Student: The target is trans-3-hydroxy-L-proline dehydratase (lhpH) from Colwellia psychrerythraea.

Target sequence: MTKNIAQAAVKFEQWQPKIEQESYLTINSLECHTGGEPLRIITSGFPVLKGNTILAKANDCKQNYDQLRRALMFEPRGHADMYGAIITDAERDDSHFGAVFIHNEGYSSMCGHAVIALTKTAVESGVVARTGDVTQVVIDVPCGQIYAMAYSHNNVVKHVSFQCVPSFVYAKDQQVEVDGIGMVQFDIAYGGAFYAYVQASSLGLSLVPEQQEKLIAYGRKIKQAIIPQFEINHPTTAELSFLYGVIFIDDSPNQDVHSRNVCIFADGELDRSPTGSGVSGRIALHHAKQQIVLNETITIESILASSFSVRAIETVCFAGFDAVIPEVTGDAYVCGKGQWFINAEDPLKYGFLLR

Starting nanobody: QVQLVESGGGLVQAGGSLRLSCAASRADFDSFAMAWFRRAPGKEREFVAAISRTGMKTYYADSVKGRFTISRDHAKNTVSLQMNSLRPEDTAVYYCAIKYGWGYDSTPDQYDYWGQGTRVTVSA

Predicted complex (target, then binder):
């Protein structure tokens, strides 16, 4: 029996859509974050997506149910920079389950912070049976099959690691004149997306929450200045041939970590996490600059002082590039369970965004 | 992948009764409206009956009103069609179909998943 905070609260807690009201759809979720970056894990009430592959299921969602993505990602059920995963059946016989990734801007083929949260919750919920202190979770995502490792203590998953795509340096020691800022020096690297890496101190920036507006403004200006001056060509996949964002790097006030990252991506969005693809590109840069060796782990903080650990576990040749395979390790937390109502009579049922 | 399995078809004399059942798997059954359609030889699929996702509203083609009753069991993830006072013109393959979200539709193209069908033959 739950003790209520007031007599009236009992009746508020008992509210449910009346069975006579055909206008309500109910969608259930598990609410997580990885280093501050949200993940809404959709578990029931969503359409069963068609297709024999996770990519086909993501396309079915885009074509037939995109309004439901908006309903769950936008205000008032979601928020700006919201992220989610729709749980699906596995595509492959040797995978445990599948996931379609959704967010404010649409759909993603892969998301590191989501993999961490999904792996933790799959083990803790019993979707994947524990095999000891280390349990492998295999997830089908639009870009392929992901192998993740859940590290447990007393039945609680403490952290998760997974292997990333081949990551490589695209260009080093570049510079561009940015109106209102001056000359900006940067490197370009790929860790699942192309980023320009910029030393924050060279621009008088501090990687703290209080400077988030300035970081966003600078990130936008730098990205806009680089795009017309520098051609980005992905060696195997034309659709990936674009600069996704700018990552500001600086020392951390915490002497126990290597450094801090702040990623400004898309149209001025700030990643609350250290950015999995961003730290993957960083480890490729550090390896190429002979600043780290294989299997040397570094810890990188976000603007919120949450952290990922990353190491390069092997070298590979990827389409003529000297690449590494990063392993990213992070922590996720379950912060809620959601039951979301979408009322057909609500003129705002599919959400909105205000900035 | 969603699977719908119909059962209960067979041969019956005019005036008799049959009860069709459809079991759904791998779907949140509470999020779907469900319907029965039928196809007589040489004809297009025609709407028979539908029930809303909550079970509170039912809909019938004029040709079956008063003779057929659609119902659903949310706990068992099933929908049933009780067919009474059967006529030779009710002879058809009966298909179960489901549709996500609000409402129902008498148009086959609006339904997301279909069963394989179960044959009903009504002899004179």
């Amino acid at each position: 029996m739950t003790k209520n905070i007031a007599q009236a609260a009992v009746k508020f807690e008992q509210w449910q859509p009346k069975i006579e009201q055909e206008s309500y759809l109910t969608i259930n979720s598990l609410e997580c974050h990885t280093g501050g970056e949200p993940l809404r894990i959709i578990t029931s009430g969503f359409p069963v997506l068609k297709g024999n592959t996770i990519l086909a299921k993501a396309n079915d969602c885009k074509q037939n149910y995109d309004q439901l993505r908006r309903a769950l990602m936008f205000e008032p059920r979601g928020h700006a920079d919201m992220y989610g995963a729709i749980i699906t059946d596995a595509e492959r016989d040797d995978s445990h389950f599948g996931a379609v990734f959704i967010h404010n801007e649409g759909y993603s083929s892969m998301c590191g912070h989501a993999v961490i949260a999904l792996t933790k919750t799959a083990v803790e919920s019993g979707v994947v049976a524990r095999t000891g202190d280390v349990t492998q979770v295999v997830i089908d995502v639009p870009c392929g099959q992901i192998y993740a490792m859940a590290y447990s203590h007393n039945n609680v998953v403490k952290h998760v690691s997974f292997q990333c795509v081949p990551s490589f340096v695209y260009a080093k020691d570049q510079q561009v004149e940015v109106d209102g800022i001056g000359m900006v020096q940067f490197d370009i690297a790929y860790g699942g997306a192309f980023y320009a890496y910029v030393q924050a101190s060279s621009l008088g920036l501090s990687l703290v929450p209080e400077q988030q507006e300035k970081l966003i403004a600078y990130g936008r200006k730098i990205k806009q200045a680089i795009i017309p001056q520098f051609e980005i060509n992905h060696p195997t996949t034309a659709e990936l041939s674009f600069l996704y964002g700018v990552i500001f790097i600086d020392d951390s006030p915490n002497q126990d970590v290597h450094s801090r990252n702040v990623c400004i991506f898309a149209d001025g969005e700030l990643d609350r996490s250290p950015t999995g693809s961003g730290v993957s590109g960083r480890i490729a840069l550090h390896h190429a600059k002979q600043q780290i060796v294989l299997n040397e782990t570094i810890t990188i903080e976000s603007i919120l002082a949450s952290s990922f650990s990353v190491r390069a576990i092997e070298t590979v040749c990827f389409a003529g590039f000297d690449a590494v395979i990063p392993e990213v390790t992070g922590d996720a937390y379950v912060c809620g369970k959601g039951q979301w109502f979408i009322n057909a009579e609500d003129p705002l049922k599919y959400g909105f965004l205000l900035r | 992948q969603v699977q719908l399995v119909e059962s209960g078809g067979g041969l019956v004399q005019a005036g008799g009764s049959l009860r069709l059942s459809c079991a759904a798997s791998r779907a949140d059954f509470d999020s779907f409206a469900m319907a029965w359609f039928r196809r007589a030889p040489g004809k297009e699929r025609e709407f028979v009956a539908a029930i809303s996702r909550t079970g509170m509203k039912t809909y019938y083609a004029d040709s079956v009103k008063g003779r057929f009753t659609i119902s659903r069991d949310h706990a068992k993830n099933t929908v049933s069609l009780q067919m009474n006072s059967l006529r030779p013109e009710d002879t058809a393959v009966y298909y179960c179909a489901i549709k996500y979200g609000w409402g129902y539709d008498s148009t086959p193209d609006q339904y997301d998943y279909w069963g394989q069908g179960t044959r009903v033959t009504v002899s004179a």

All structures and effects on binding here are computed predictions, untested by experiment.

Is the S31H mutant expected to keep, gain or lose binding?

Tutor: Likely to keep it, so the starting design stays. In the binder's CDR1, Ser31 only grazes target Gly45. Histidine rests against target Leu25 and Gly45 and hydrogen-bonds to the Thr26 backbone. Binder Met56 loses contact with target Ile19, however, which may offset that gain.

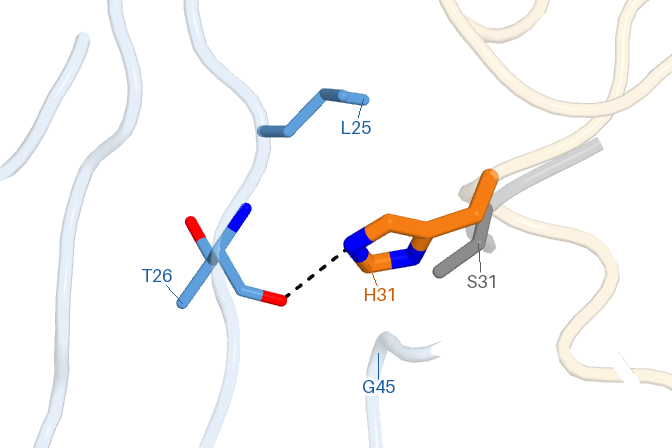
S31H beside target Leu25, Thr26 and Gly45, with the old side chain gray, the new one orange and target residues blue. Each close-up shows one of several predicted models, with close polar atoms joined by dashes; the discussion ignores those that don't recur across predictions.

Student: Does predicted binding get worse or better with S31Y?

Tutor: Worse, most likely, so serine stays. Tyrosine may be too bulky for the spot beside target Gly45, but its placement is uncertain, so contacts cannot confirm that.

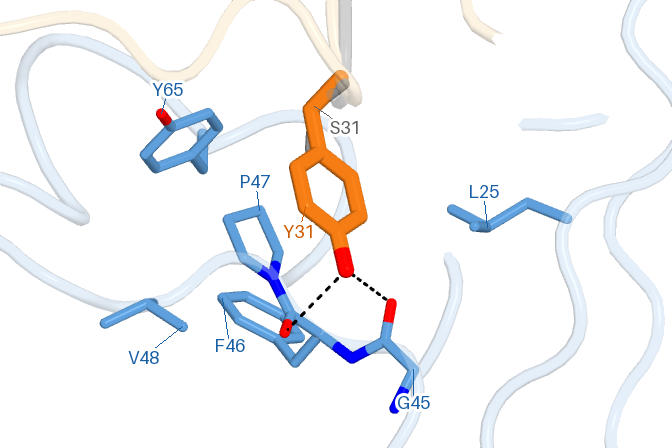
S31Y near target Leu25, Gly45 and Phe46, with the old binder overlaid on the new pose.

Student: What is the verdict on Y100W: a help, a hindrance or neither?

Tutor: Neither, by prediction, and tyrosine stays. In CDR3, Tyr100 nestles against target Leu25, Gly45, Phe46, Pro47 and Leu68 and hydrogen-bonds to the Gly45 backbone. Tryptophan cannot be placed reliably, though another large aromatic ring plausibly suits this mostly hydrophobic patch.

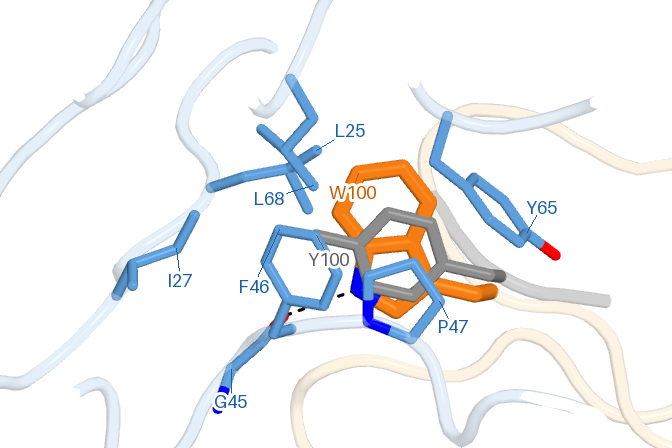
Y100W amid target Leu25, Phe46, Pro47 and Leu68.

Student: Is S31N better, worse or a tie?

Tutor: Predicted better, and it becomes the best design so far. Where serine hardly reaches the target, asparagine hydrogen-bonds to the backbones of target Thr26 and Gly45. It also lies against target Leu25, which binder Arg53 stops touching. Its compact amide bridges two backbone sites where histidine bonds to one, which may explain the advantage.

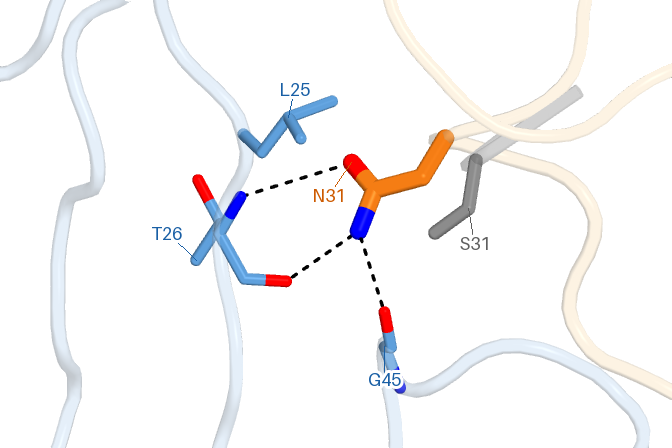
S31N with target Leu25, Thr26 and Gly45.

Student: After adding R53L, how well is this design expected to bind?

Tutor: Probably about as well as before, so the swap is not kept. In CDR2, Arg53 leans on target Tyr24 and hydrogen-bonds to its backbone. Leucine only brushes target Glu22, Tyr24 and Leu25, while binder Asn31 gains packing against target Gly45. The arginine's contacts seem dispensable.

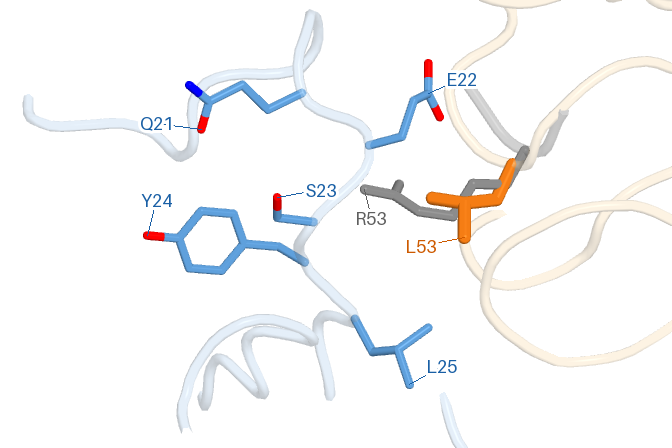
R53L beside target Glu22, Tyr24 and Leu25.

Student: Should R53Y keep, gain or lose binding?

Tutor: It is expected to keep it, and arginine stays. Tyrosine hydrogen-bonds along the target backbone at Glu22, Ser23 and Tyr24, and its ring meets Glu22, Tyr24 and Leu25. Binder Met56 and Lys57 add backbone bonds to target Glu22, while binder Trp102 loses packing against target Ser23. The contacts don't explain why this richer network brings no advantage.

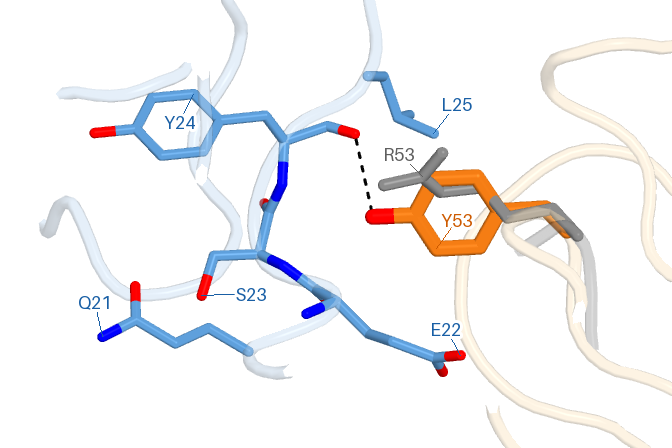
R53Y along target Glu22, Ser23, Tyr24 and Leu25.

Student: Is modelled binding worse or better with F32Y?

Tutor: Far better, most likely, so it joins S31N in the best design so far. In CDR1, Phe32 only skims target Val48, whereas tyrosine hydrogen-bonds to that residue's backbone. Binder Arg53 also gains a bond to the target's Glu22 backbone. The swap adds just a hydroxyl, which probably anchors a ring already close to the target loop.

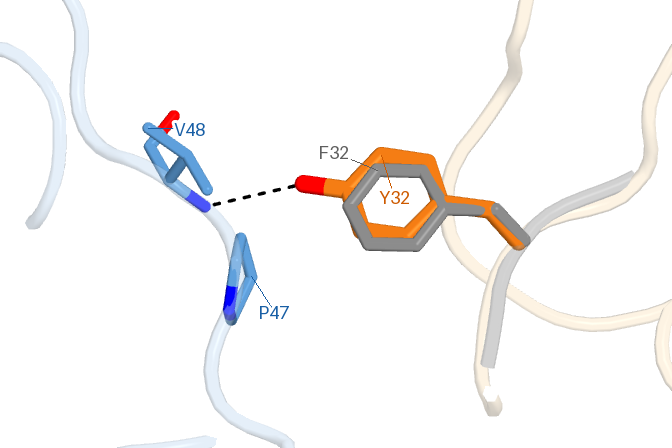
F32Y next to target Pro47 and Val48.

Student: Does A27F help, hinder or do neither?

Tutor: Neither, really, in the predictions, so it is set aside. Ala27 in CDR1 has no lasting target contact, and phenylalanine reaches target Val48. Other contacts shift both ways: binder Gln1 gains a hydrogen bond to target Asn52, for example, while binder Tyr113 loses packing against target Val48. The ring may simply trade one contact for another.

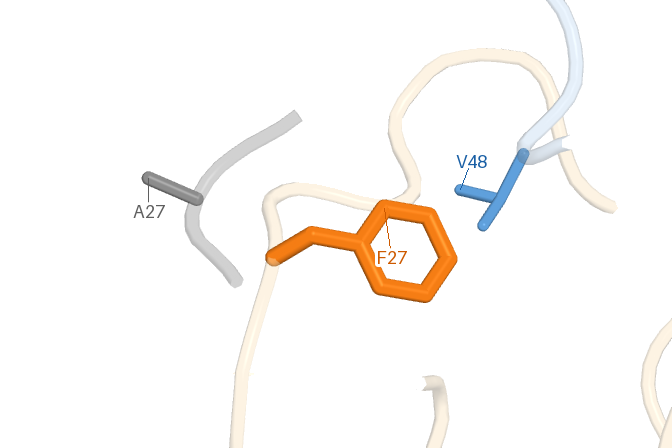
A27F beside target Val48.

Student: How would you tag Y100L: better, worse or tie?

Tutor: Far worse, by prediction, so Tyr100 stays. The swap removes the ring covering target Leu25, Phe46, Pro47 and Leu68, along with the hydroxyl that can bond to the Gly45 backbone. Leucine's position is unresolved, but since tryptophan is tolerated, the patch appears to need a broad aromatic surface.

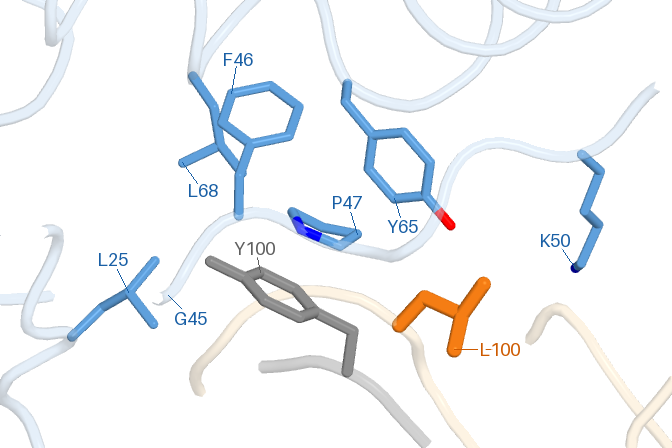
Y100L amid target Leu25, Gly45, Phe46, Pro47 and Leu68.

Student: With F32Y now in place, how well is the R53L mutant predicted to bind?

Tutor: Probably about as well as the best design so far, which stands. Arginine's bonds to the backbones of target Glu22 and Tyr24 give way to glancing contacts. Small shifts elsewhere may compensate, including binder Thr54 meeting target Ile19 and binder Trp102 meeting target Asn343.

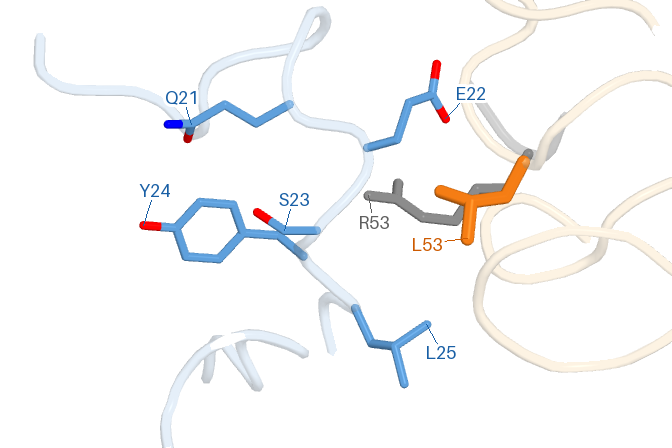
R53L near target Glu22, Ser23, Tyr24 and Leu25.

Student: Is A27Y expected to keep, gain or lose binding?

Tutor: Likely to gain, and it is carried forward. Unlike alanine, tyrosine sits against target Val48 and Asp89 and hydrogen-bonds to Asp89, although binder Arg53 loses its bond to the target's Glu22 backbone. Phenylalanine only ties in the same design, which points to the hydroxyl pairing with the aspartate as the useful addition.

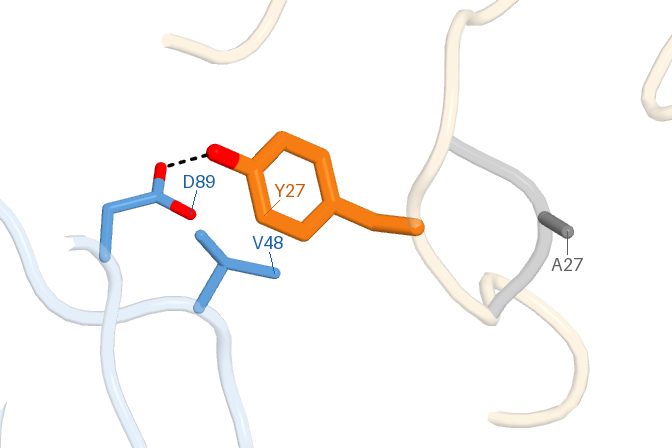
A27Y with target Val48 and Asp89, the old binder overlaid on the new pose.

Student: Does Y113E make predicted binding worse or better?

Tutor: Far worse, most likely, so tyrosine stays. In CDR3, Tyr113 hydrogen-bonds to the backbone of target Val48 and lies along Lys50. Glutamate still touches that lysine but forms no salt bridge, despite the opposite charges, and the backbone bond disappears. Binder Val2 also loses target Val48, and binder Tyr27 loses target Asp89. The disruption seems to spread across this part of the interface, outweighing new contacts from binder Arg53 and Tyr100.

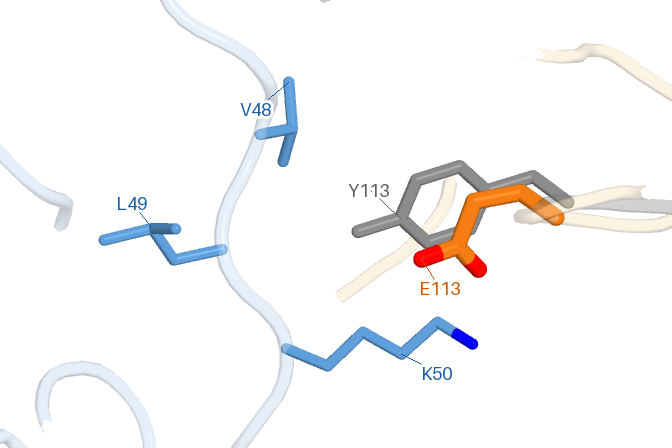
Y113E beside target Val48, Leu49 and Lys50.

Student: Is S52H a help, a hindrance or neither?

Tutor: A predicted hindrance, so it is dropped. In CDR2, Ser52 hydrogen-bonds to target Glu22. Histidine bonds to that residue's backbone instead and presses against it, and binder Met56 and Lys57 add contacts there too. A small hydroxyl may suit the glutamate's carboxylate better than a bulky ring does.

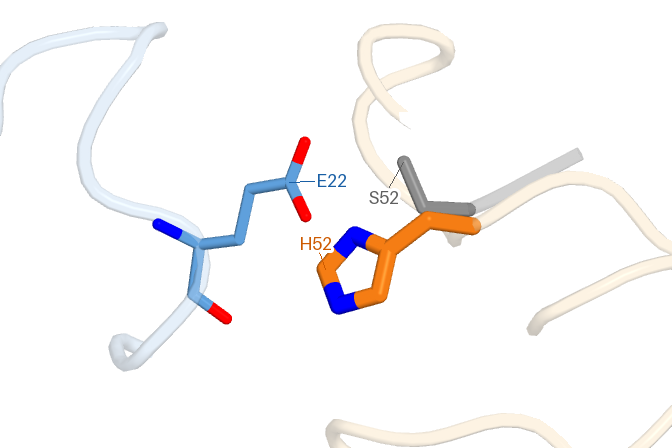
S52H next to target Glu22.

Student: Better, worse or tie for R53T?

Tutor: A computed tie, so arginine stays. Threonine gives up the contacts with target Tyr24 and scarcely reaches Glu22. With leucine and tyrosine also tying, this side chain appears to matter little.

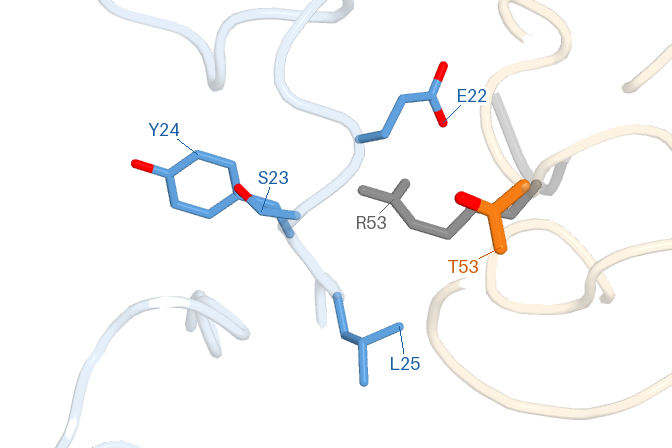
R53T near target Glu22 and Tyr24.

Student: Which design ranks best overall?

Tutor: The one carrying S31N, F32Y and A27Y. It is predicted to bind far better than the start, and its interface is modelled with confidence.

Final sequence: QVQLVESGGGLVQAGGSLRLSCAASRYDFDNYAMAWFRRAPGKEREFVAAISRTGMKTYYADSVKGRFTISRDHAKNTVSLQMNSLRPEDTAVYYCAIKYGWGYDSTPDQYDYWGQGTRVTVSA

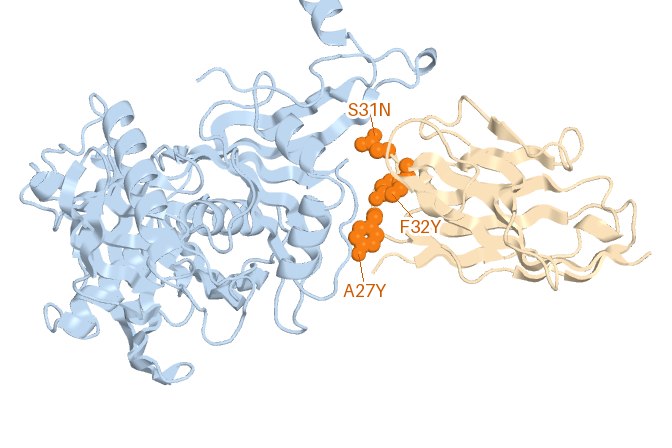
The whole final complex, with the target pale blue, the binder pale orange and the S31N, F32Y and A27Y side chains as orange spheres.

Student: What does this target want from a binder?

Tutor: The predictions favor side chains that combine packing with well-placed hydrogen bonds, often to the target's backbone. In CDR1, that means Tyr27 reaching target Asp89, a compact Asn31 bridging target Thr26 and Gly45, and Tyr32 bonding to target Val48.

In CDR3, they favor a large aromatic at position 100, over the target's Leu25 and Phe46 patch, and Tyr113 against target Val48 and Lys50. Binder Trp102 also makes broad contact, though no mutant tests it. In CDR2, a small Ser52 suits target Glu22, while position 53 accepts varied side chains.

They argue against tyrosine at binder position 31, histidine at 52 and, most strongly, leucine at 100 or glutamate at 113.